Engineer: The target is the competence protein TfoX from Pseudomonadota, or possibly one domain of it: MDNEAIEEMFEAVSPISIRKMFGGKGIYRDGVIFALELRDEILLKADAETAPLFSAAGARQWTYEGKKGKPVLMPYWSVPDAALDDPDEMAKWARLACEAGFRTAKT

The starting minibinder is: MSRVEELLELLEKAKNSKEAAKEFMRNFKEYYGKDKELYDEVRDNFDPDSDLYPYPIGEIKDILEEFLEEEQQ

Predicted complex (target, then binder):
């Protein structure tokens, strides 16, 4: 996914910064990571407060698994399908991700 | 042990040893520094203390394991 598409998707939390990383991109607001782009998929930061909301919406938690490593549950979730076609829903989930990012960065 | 196996051993130790982390990057640059795109990507993402750990280190490990498999062909 190119940077212009990412910036369009996250317009509600603009401005964002995008940094290249292994296999994808890190997506930041005010120096705090809140989302990832990996293999053309967007993953949103969650914490203990917001992870149940992602789960209830049918989102998938990122399970990181190297070729030979054990799986690790990462605090990042897929965008709920309803948000992919609905800018107001996308804005809601993007704001939740930014809030989770800021709460995590303060600890 | 091969260069790739050496790097994998250092990579495994890098989480708990700043000296191993420094040695990893020094040796990786020596062995692969002429592959600018690869070197720049590894250098920019090599952070054993990352909030995204183990993701960046695991990706580097996968690359090195592929190199090891190629050496054995």

Analyst: Every structure here, and every gain, loss or lack of change, is computed rather than measured.

Engineer: The first round pairs P54L with E59K. The binder's Pro54 rests against the target's Tyr64 and Val72, while its Glu59 touches target Phe22 and hydrogen-bonds to Tyr64. What happens?

Analyst: The modelled interaction gets weaker, and the starting design stays. The variant cannot be placed reliably on the target, so its contacts are unknown. Losing the glutamate's hydrogen bonds may matter, but the two mutations cannot be separated here.

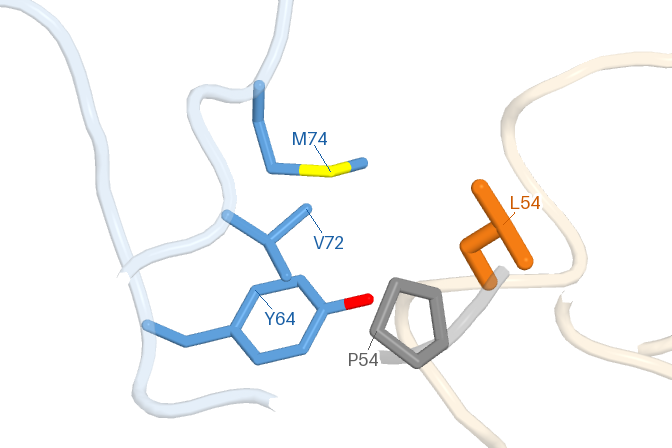
P54L near target Tyr64, Val72 and Met74, with the old side chain gray, the new one orange and target residues blue. Throughout, dashed lines are the polar contacts of just the one model drawn; some don't hold up in repeat predictions, and the text doesn't count them.

Engineer: What about E59D alone, shortening that same link to Phe22 and Tyr64?

Analyst: The calculation disfavors it, and again the binder's placement is uncertain. Aspartate keeps the charge but is one carbon shorter, so it may fall short of the target.

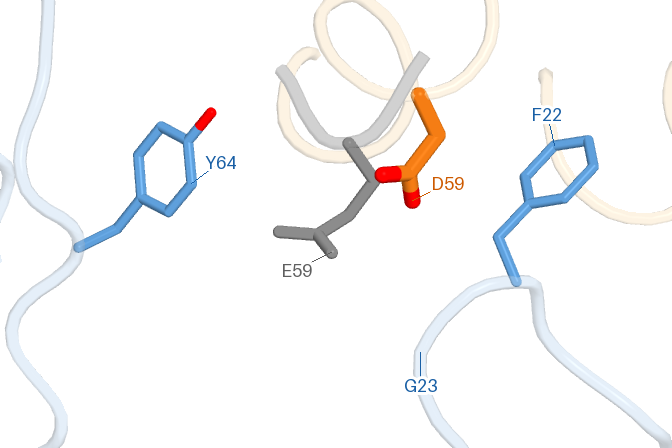
E59D beside target Phe22, Gly23 and Tyr64.

Engineer: Next, P54L replaces the proline by Tyr64 and Val72 again, now with Q72R. The binder's Gln72 has no lasting contact with the target.

Analyst: This pair is predicted to weaken binding, with no dependable model of the complex. Position 54 is the likelier cause, since it lies at the interface, though neither mutation is isolated.

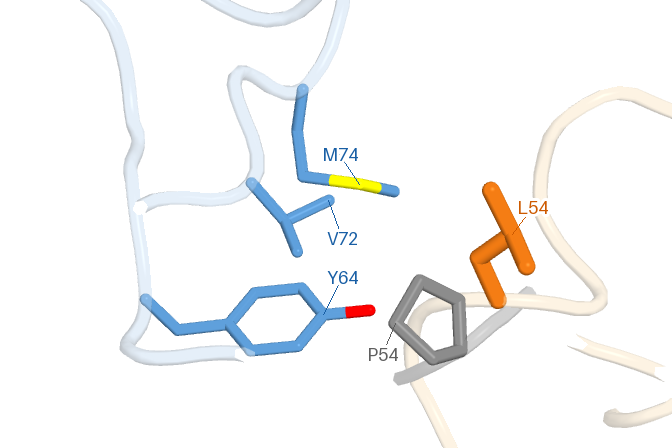
P54L with target Tyr64, Val72 and Met74.

Engineer: The binder's Val42, in its third helix, leans on target Phe22. How does V42A fare?

Analyst: It gives a weaker modelled interaction, so we still hold the starting design. The binding arrangement is unresolved, but alanine lacks valine's two branching methyl groups and probably leaves part of the aromatic ring uncovered.

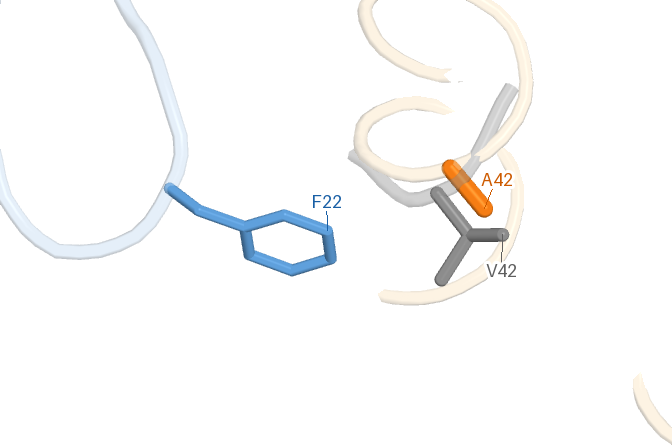
V42A near target Phe22, with the variant laid onto the earlier design's pose.

Engineer: Now P54L comes with P56V, both in the binder's fourth helix. Pro54 sits on Tyr64 and Val72, and Pro56 only grazes Phe22.

Analyst: The modelled interaction gets much stronger, making this the best design so far. Val56 settles against Phe22, while Leu54 just brushes Tyr64. Binder Glu41 gains contact with target Lys20 and a hydrogen bond to the Phe22 backbone, and binder Asn45 moves its hydrogen bond from the backbone of Phe22 to that of Lys20. Binder Tyr55 gives up its contact with Met21 and its backbone hydrogen bond to Tyr64.

Engineer: Which mutation is responsible?

Analyst: Val56 is a tempting explanation, since it adds nonpolar surface against Phe22 and P54L appears in two disfavored pairs. But P56V is never tried alone, and replacing both prolines may let the backbone adjust. The credit belongs to the pair, and both carry forward.

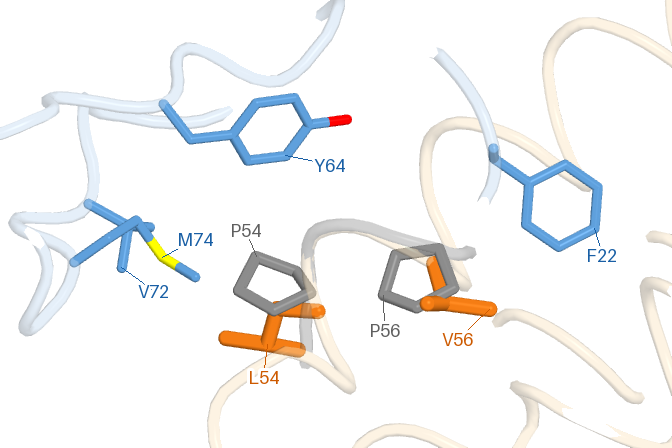
P54L and P56V with target Phe22, Tyr64, Val72 and Met74.

Engineer: On that design, K61E reverses a charge in the fourth helix. Binder Lys61 makes no consistent contact with the target.

Analyst: The calculation favors it, and Glu61 joins the best design so far. It makes no consistent contact either, so direct interactions don't explain the gain. Target Lys67 is nearby, and a negative charge may suit that neighborhood better than a positive one.

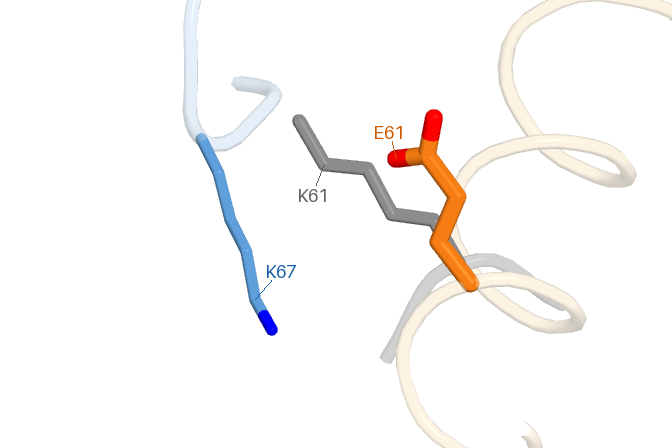
K61E and target Lys67.

Engineer: What does N27L do? Asn27 is in the binder's second helix, away from the interface.

Analyst: Predicted binding is essentially unchanged, and the mutation is not kept. Leucine generally suits a helix better than asparagine, but it doesn't reach the target either.

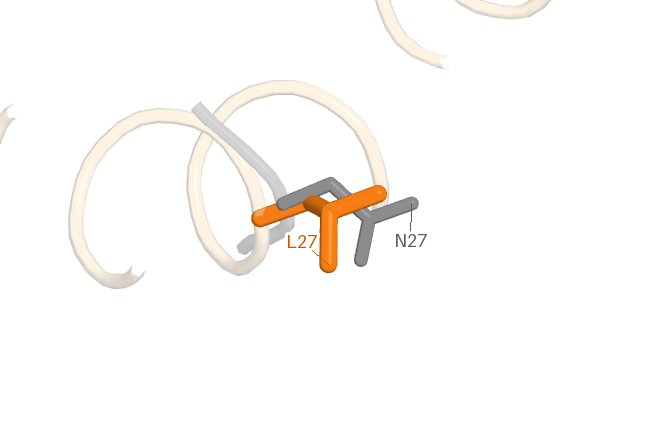
N27L, with no target residue close enough to draw.

Engineer: E59D comes up again. In the best design so far, Glu59 touches Phe22 but no longer hydrogen-bonds to Tyr64.

Analyst: It is predicted to weaken binding sharply, so Glu59 stays. Asp59 still touches Phe22, and the contacts alone don't account for so large a drop. The shorter chain may bring its charge too close to the nonpolar ring, and aspartate is also a poorer helix former.

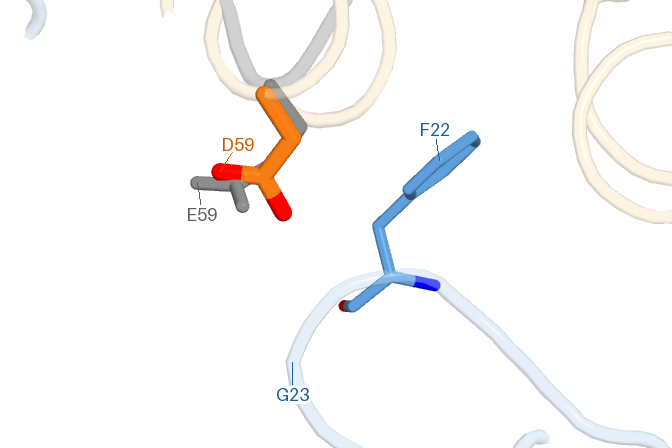
E59D next to target Phe22 and Gly23.

Engineer: And K34G? Lys34 lies in a binder loop and doesn't engage the target.

Analyst: The calculation is indifferent, so the lysine remains. Gly34 is likewise out of contact, and the loop seems to tolerate the added flexibility.

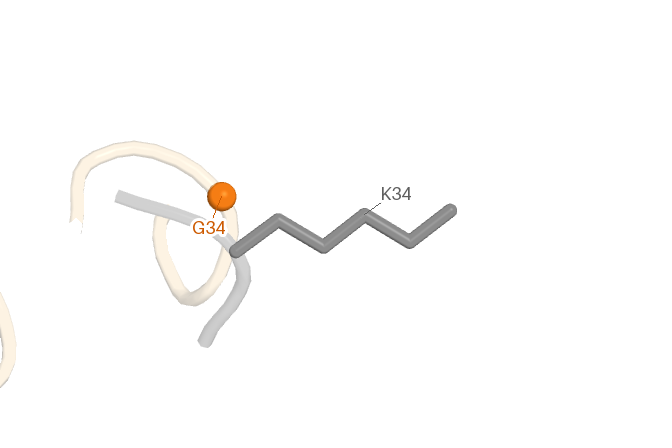
K34G, with no target residue within drawing range.

Engineer: This round combines D40E and E59K. Asp40, in the binder's third helix, has no regular partner on the target, and Glu59 lies against Phe22.

Analyst: The modelled interaction holds about level, and neither is adopted. Glu40 finds no partner. Lys59 keeps the Phe22 contact, though it comes near the like charge of target Arg39, and binder Tyr55 stops resting on Phe22. Lysine and glutamate both have longer nonpolar stems than aspartate, which suggests that length matters more than charge here.

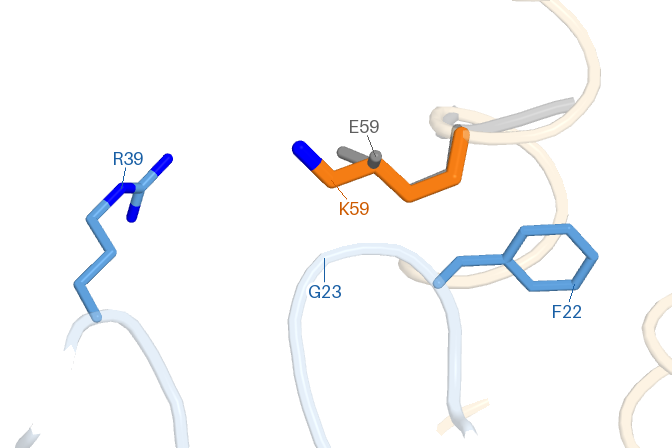
E59K with target Phe22, Gly23 and Arg39.

Engineer: Suppose E59K, at that Phe22 contact, is paired with Q72R, where the glutamine is clear of the target?

Analyst: There is no appreciable predicted change, and the best design so far stands. Lys59 again lies against Phe22, and Arg72 stays out of contact. Each of these accompanies P54L in an early loss, so their harmlessness here casts suspicion on Leu54 while Pro56 is present, although the background differs.

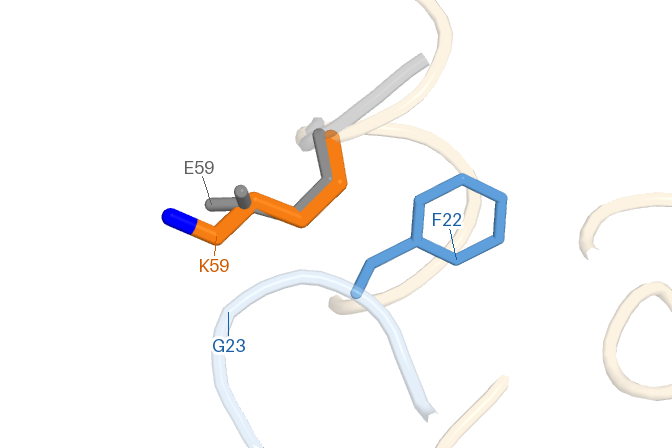
E59K alongside target Phe22 and Gly23.

Engineer: What about D40E by itself, lengthening an acid that has no target partner?

Analyst: It is neutral in the calculation and is set aside. Glu40 still doesn't engage the target, so the extra carbon apparently has nothing to contribute.

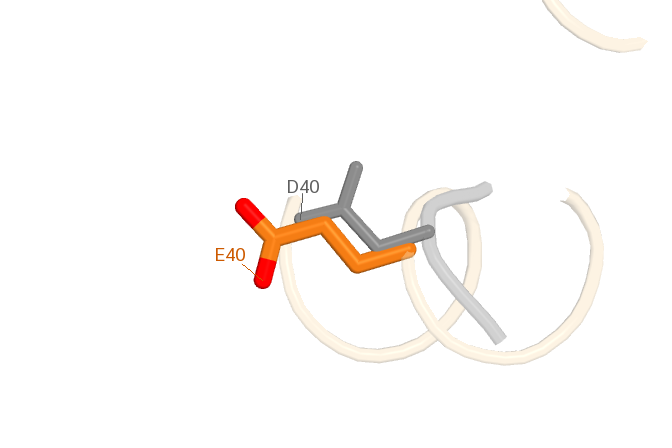
D40E, with no target residue near enough to show.

Engineer: Next are L54P and Y55E. Leu54 only skims Tyr64. Binder Tyr55 nestles among the target's Phe22, Trp62 and Tyr64 and hydrogen-bonds to the Phe22 backbone.

Analyst: The calculation strongly disfavors the pair, which is dropped, and it yields no trustworthy placement. Exchanging a large aromatic ring for a charged group within an aromatic cluster is the likely cost. The restored proline could also contribute, so Tyr55's share is an inference.

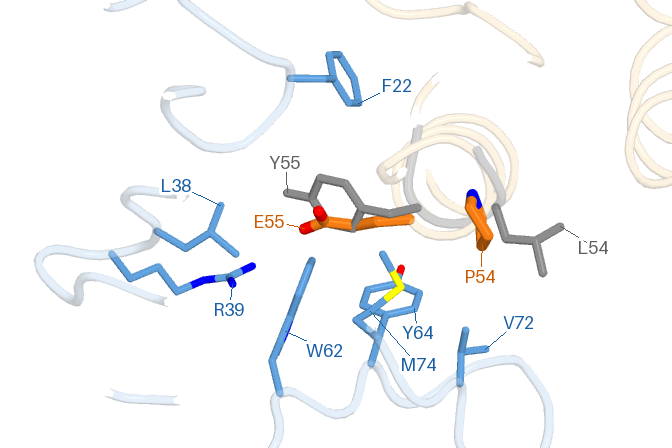
Y55E and L54P with target residues including Phe22, Trp62, Tyr64 and Val72.

Engineer: Binder Leu52 fits against target Leu36, Trp62 and Tyr76. How does L52M do?

Analyst: The modelled interaction weakens, and leucine is retained. Met52 keeps those neighbors and also reaches Met21, so touching more of the target is no guarantee of a gain. Branched leucine may fit this hydrophobic patch more snugly, while flexible methionine pays more to be held still.

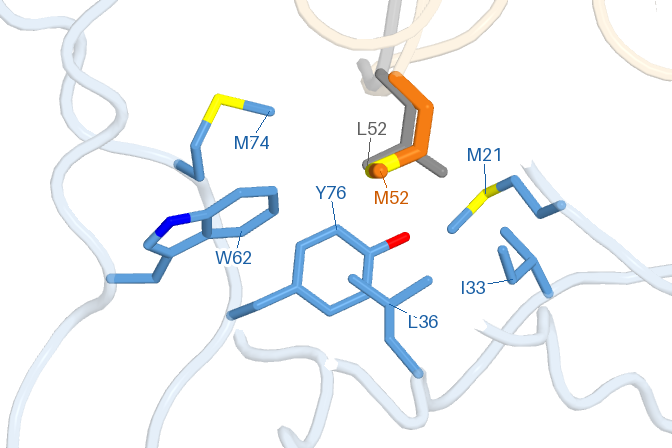
L52M among target residues including Met21, Leu36, Trp62 and Tyr76.

Engineer: Now N27L and E59K go in together. Asn27 is remote from the target, and Glu59 touches Phe22.

Analyst: Predicted binding stays about where it is, and neither carries forward. Leu27 remains remote, Lys59 touches Phe22, and Tyr55 again loses its contact with that residue's surface. That particular contact seems dispensable, at least with lysine at 59.

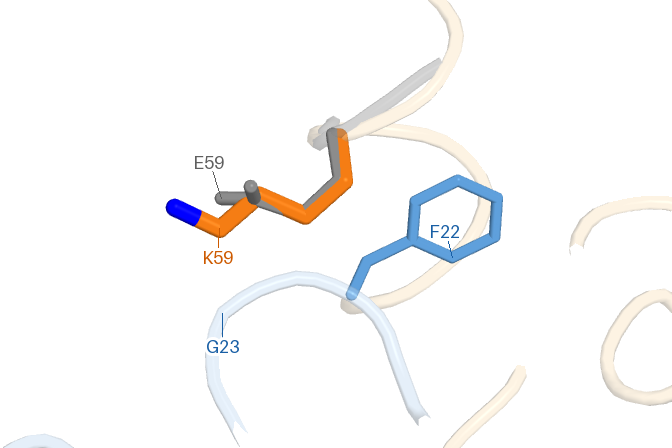
E59K near target Phe22 and Gly23.

Engineer: What about N45Y with D62M? Binder Asn45 hydrogen-bonds to the Lys20 backbone and touches Met21 and Phe22. Binder Asp62 forms a salt bridge with target Lys67.

Analyst: Together they are predicted to weaken binding, so both are left out. Tyr45 preserves the hydrogen bond and those contacts, and also leans on Lys20, while Met62 loses hold of the target. The missing salt bridge is a plausible cause, but tyrosine's bulk could also be responsible.

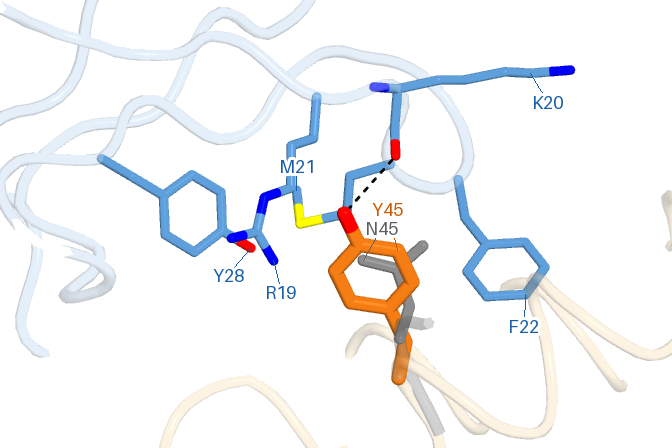
N45Y with target residues including Lys20, Met21 and Phe22.

Engineer: Binder Glu65 also forms a salt bridge with Lys67. What does E65N do?

Analyst: The modelled interaction hardly shifts, and Glu65 stays. Asn65 has no lasting target contact, so this bridge seems to add little, perhaps because Asp62 is still there to pair with the lysine.

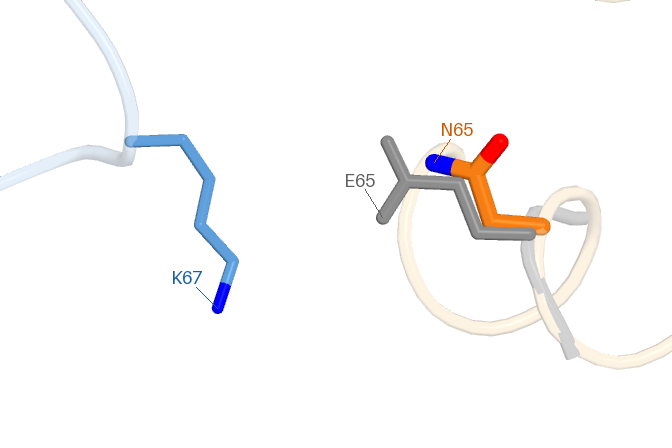
E65N and target Lys67.

Engineer: Which design comes out best overall?

Analyst: The one carrying P54L, P56V and K61E. It is predicted to bind much more strongly than the start, with a confidently modelled interface: MSRVEELLELLEKAKNSKEAAKEFMRNFKEYYGKDKELYDEVRDNFDPDSDLYLYVIGEIEDILEEFLEEEQQ

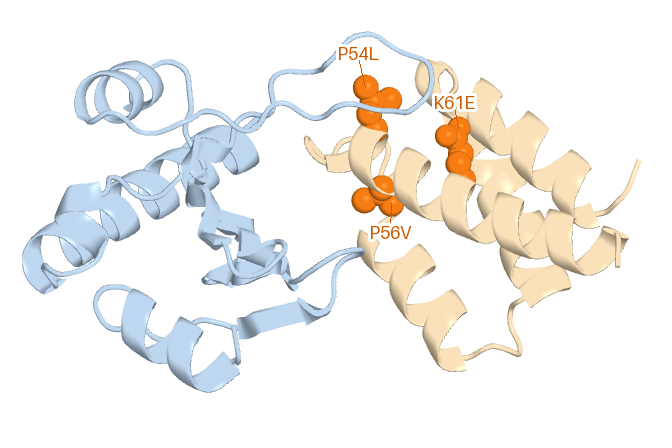
The final complex, with the target pale blue, the binder pale orange and side chains that differ from the start as orange spheres.

Engineer: So what does this target want from a binder?

Analyst: The predictions favor enclosing the target's Phe22, which projects from a loop, with binder Val42, Val56, Ile60 and Ile63, plus the stem of a long side chain at 59. Glutamate or lysine serves there in the improved design. Leu54 and Val56 are favored as a pair over the original prolines. Beside that site, the models support Leu52 against target Leu36, Trp62 and Tyr76, and probably an aromatic Tyr55 against Trp62 and Tyr64.

Around this core, binder Glu41 and Asn45 hydrogen-bond to the target's backbone at Phe22 and Lys20. Binder acids meet target lysines: Glu41 with Lys20, Asp51 with Lys45, and Asp62 and Glu65 with Lys67. The first two bridges are untested, and Glu65 appears optional. Glutamate is favored over lysine at 61 even without direct contact.

The calculations argue against alanine at 42, methionine at 52 and aspartate at 59. They also disfavor the pairs L54P with Y55E and N45Y with D62M, and Leu54 in the variants that keep Pro56. The mutations tried at 27, 34, 40 and 72, away from the interface, offer no predicted gain.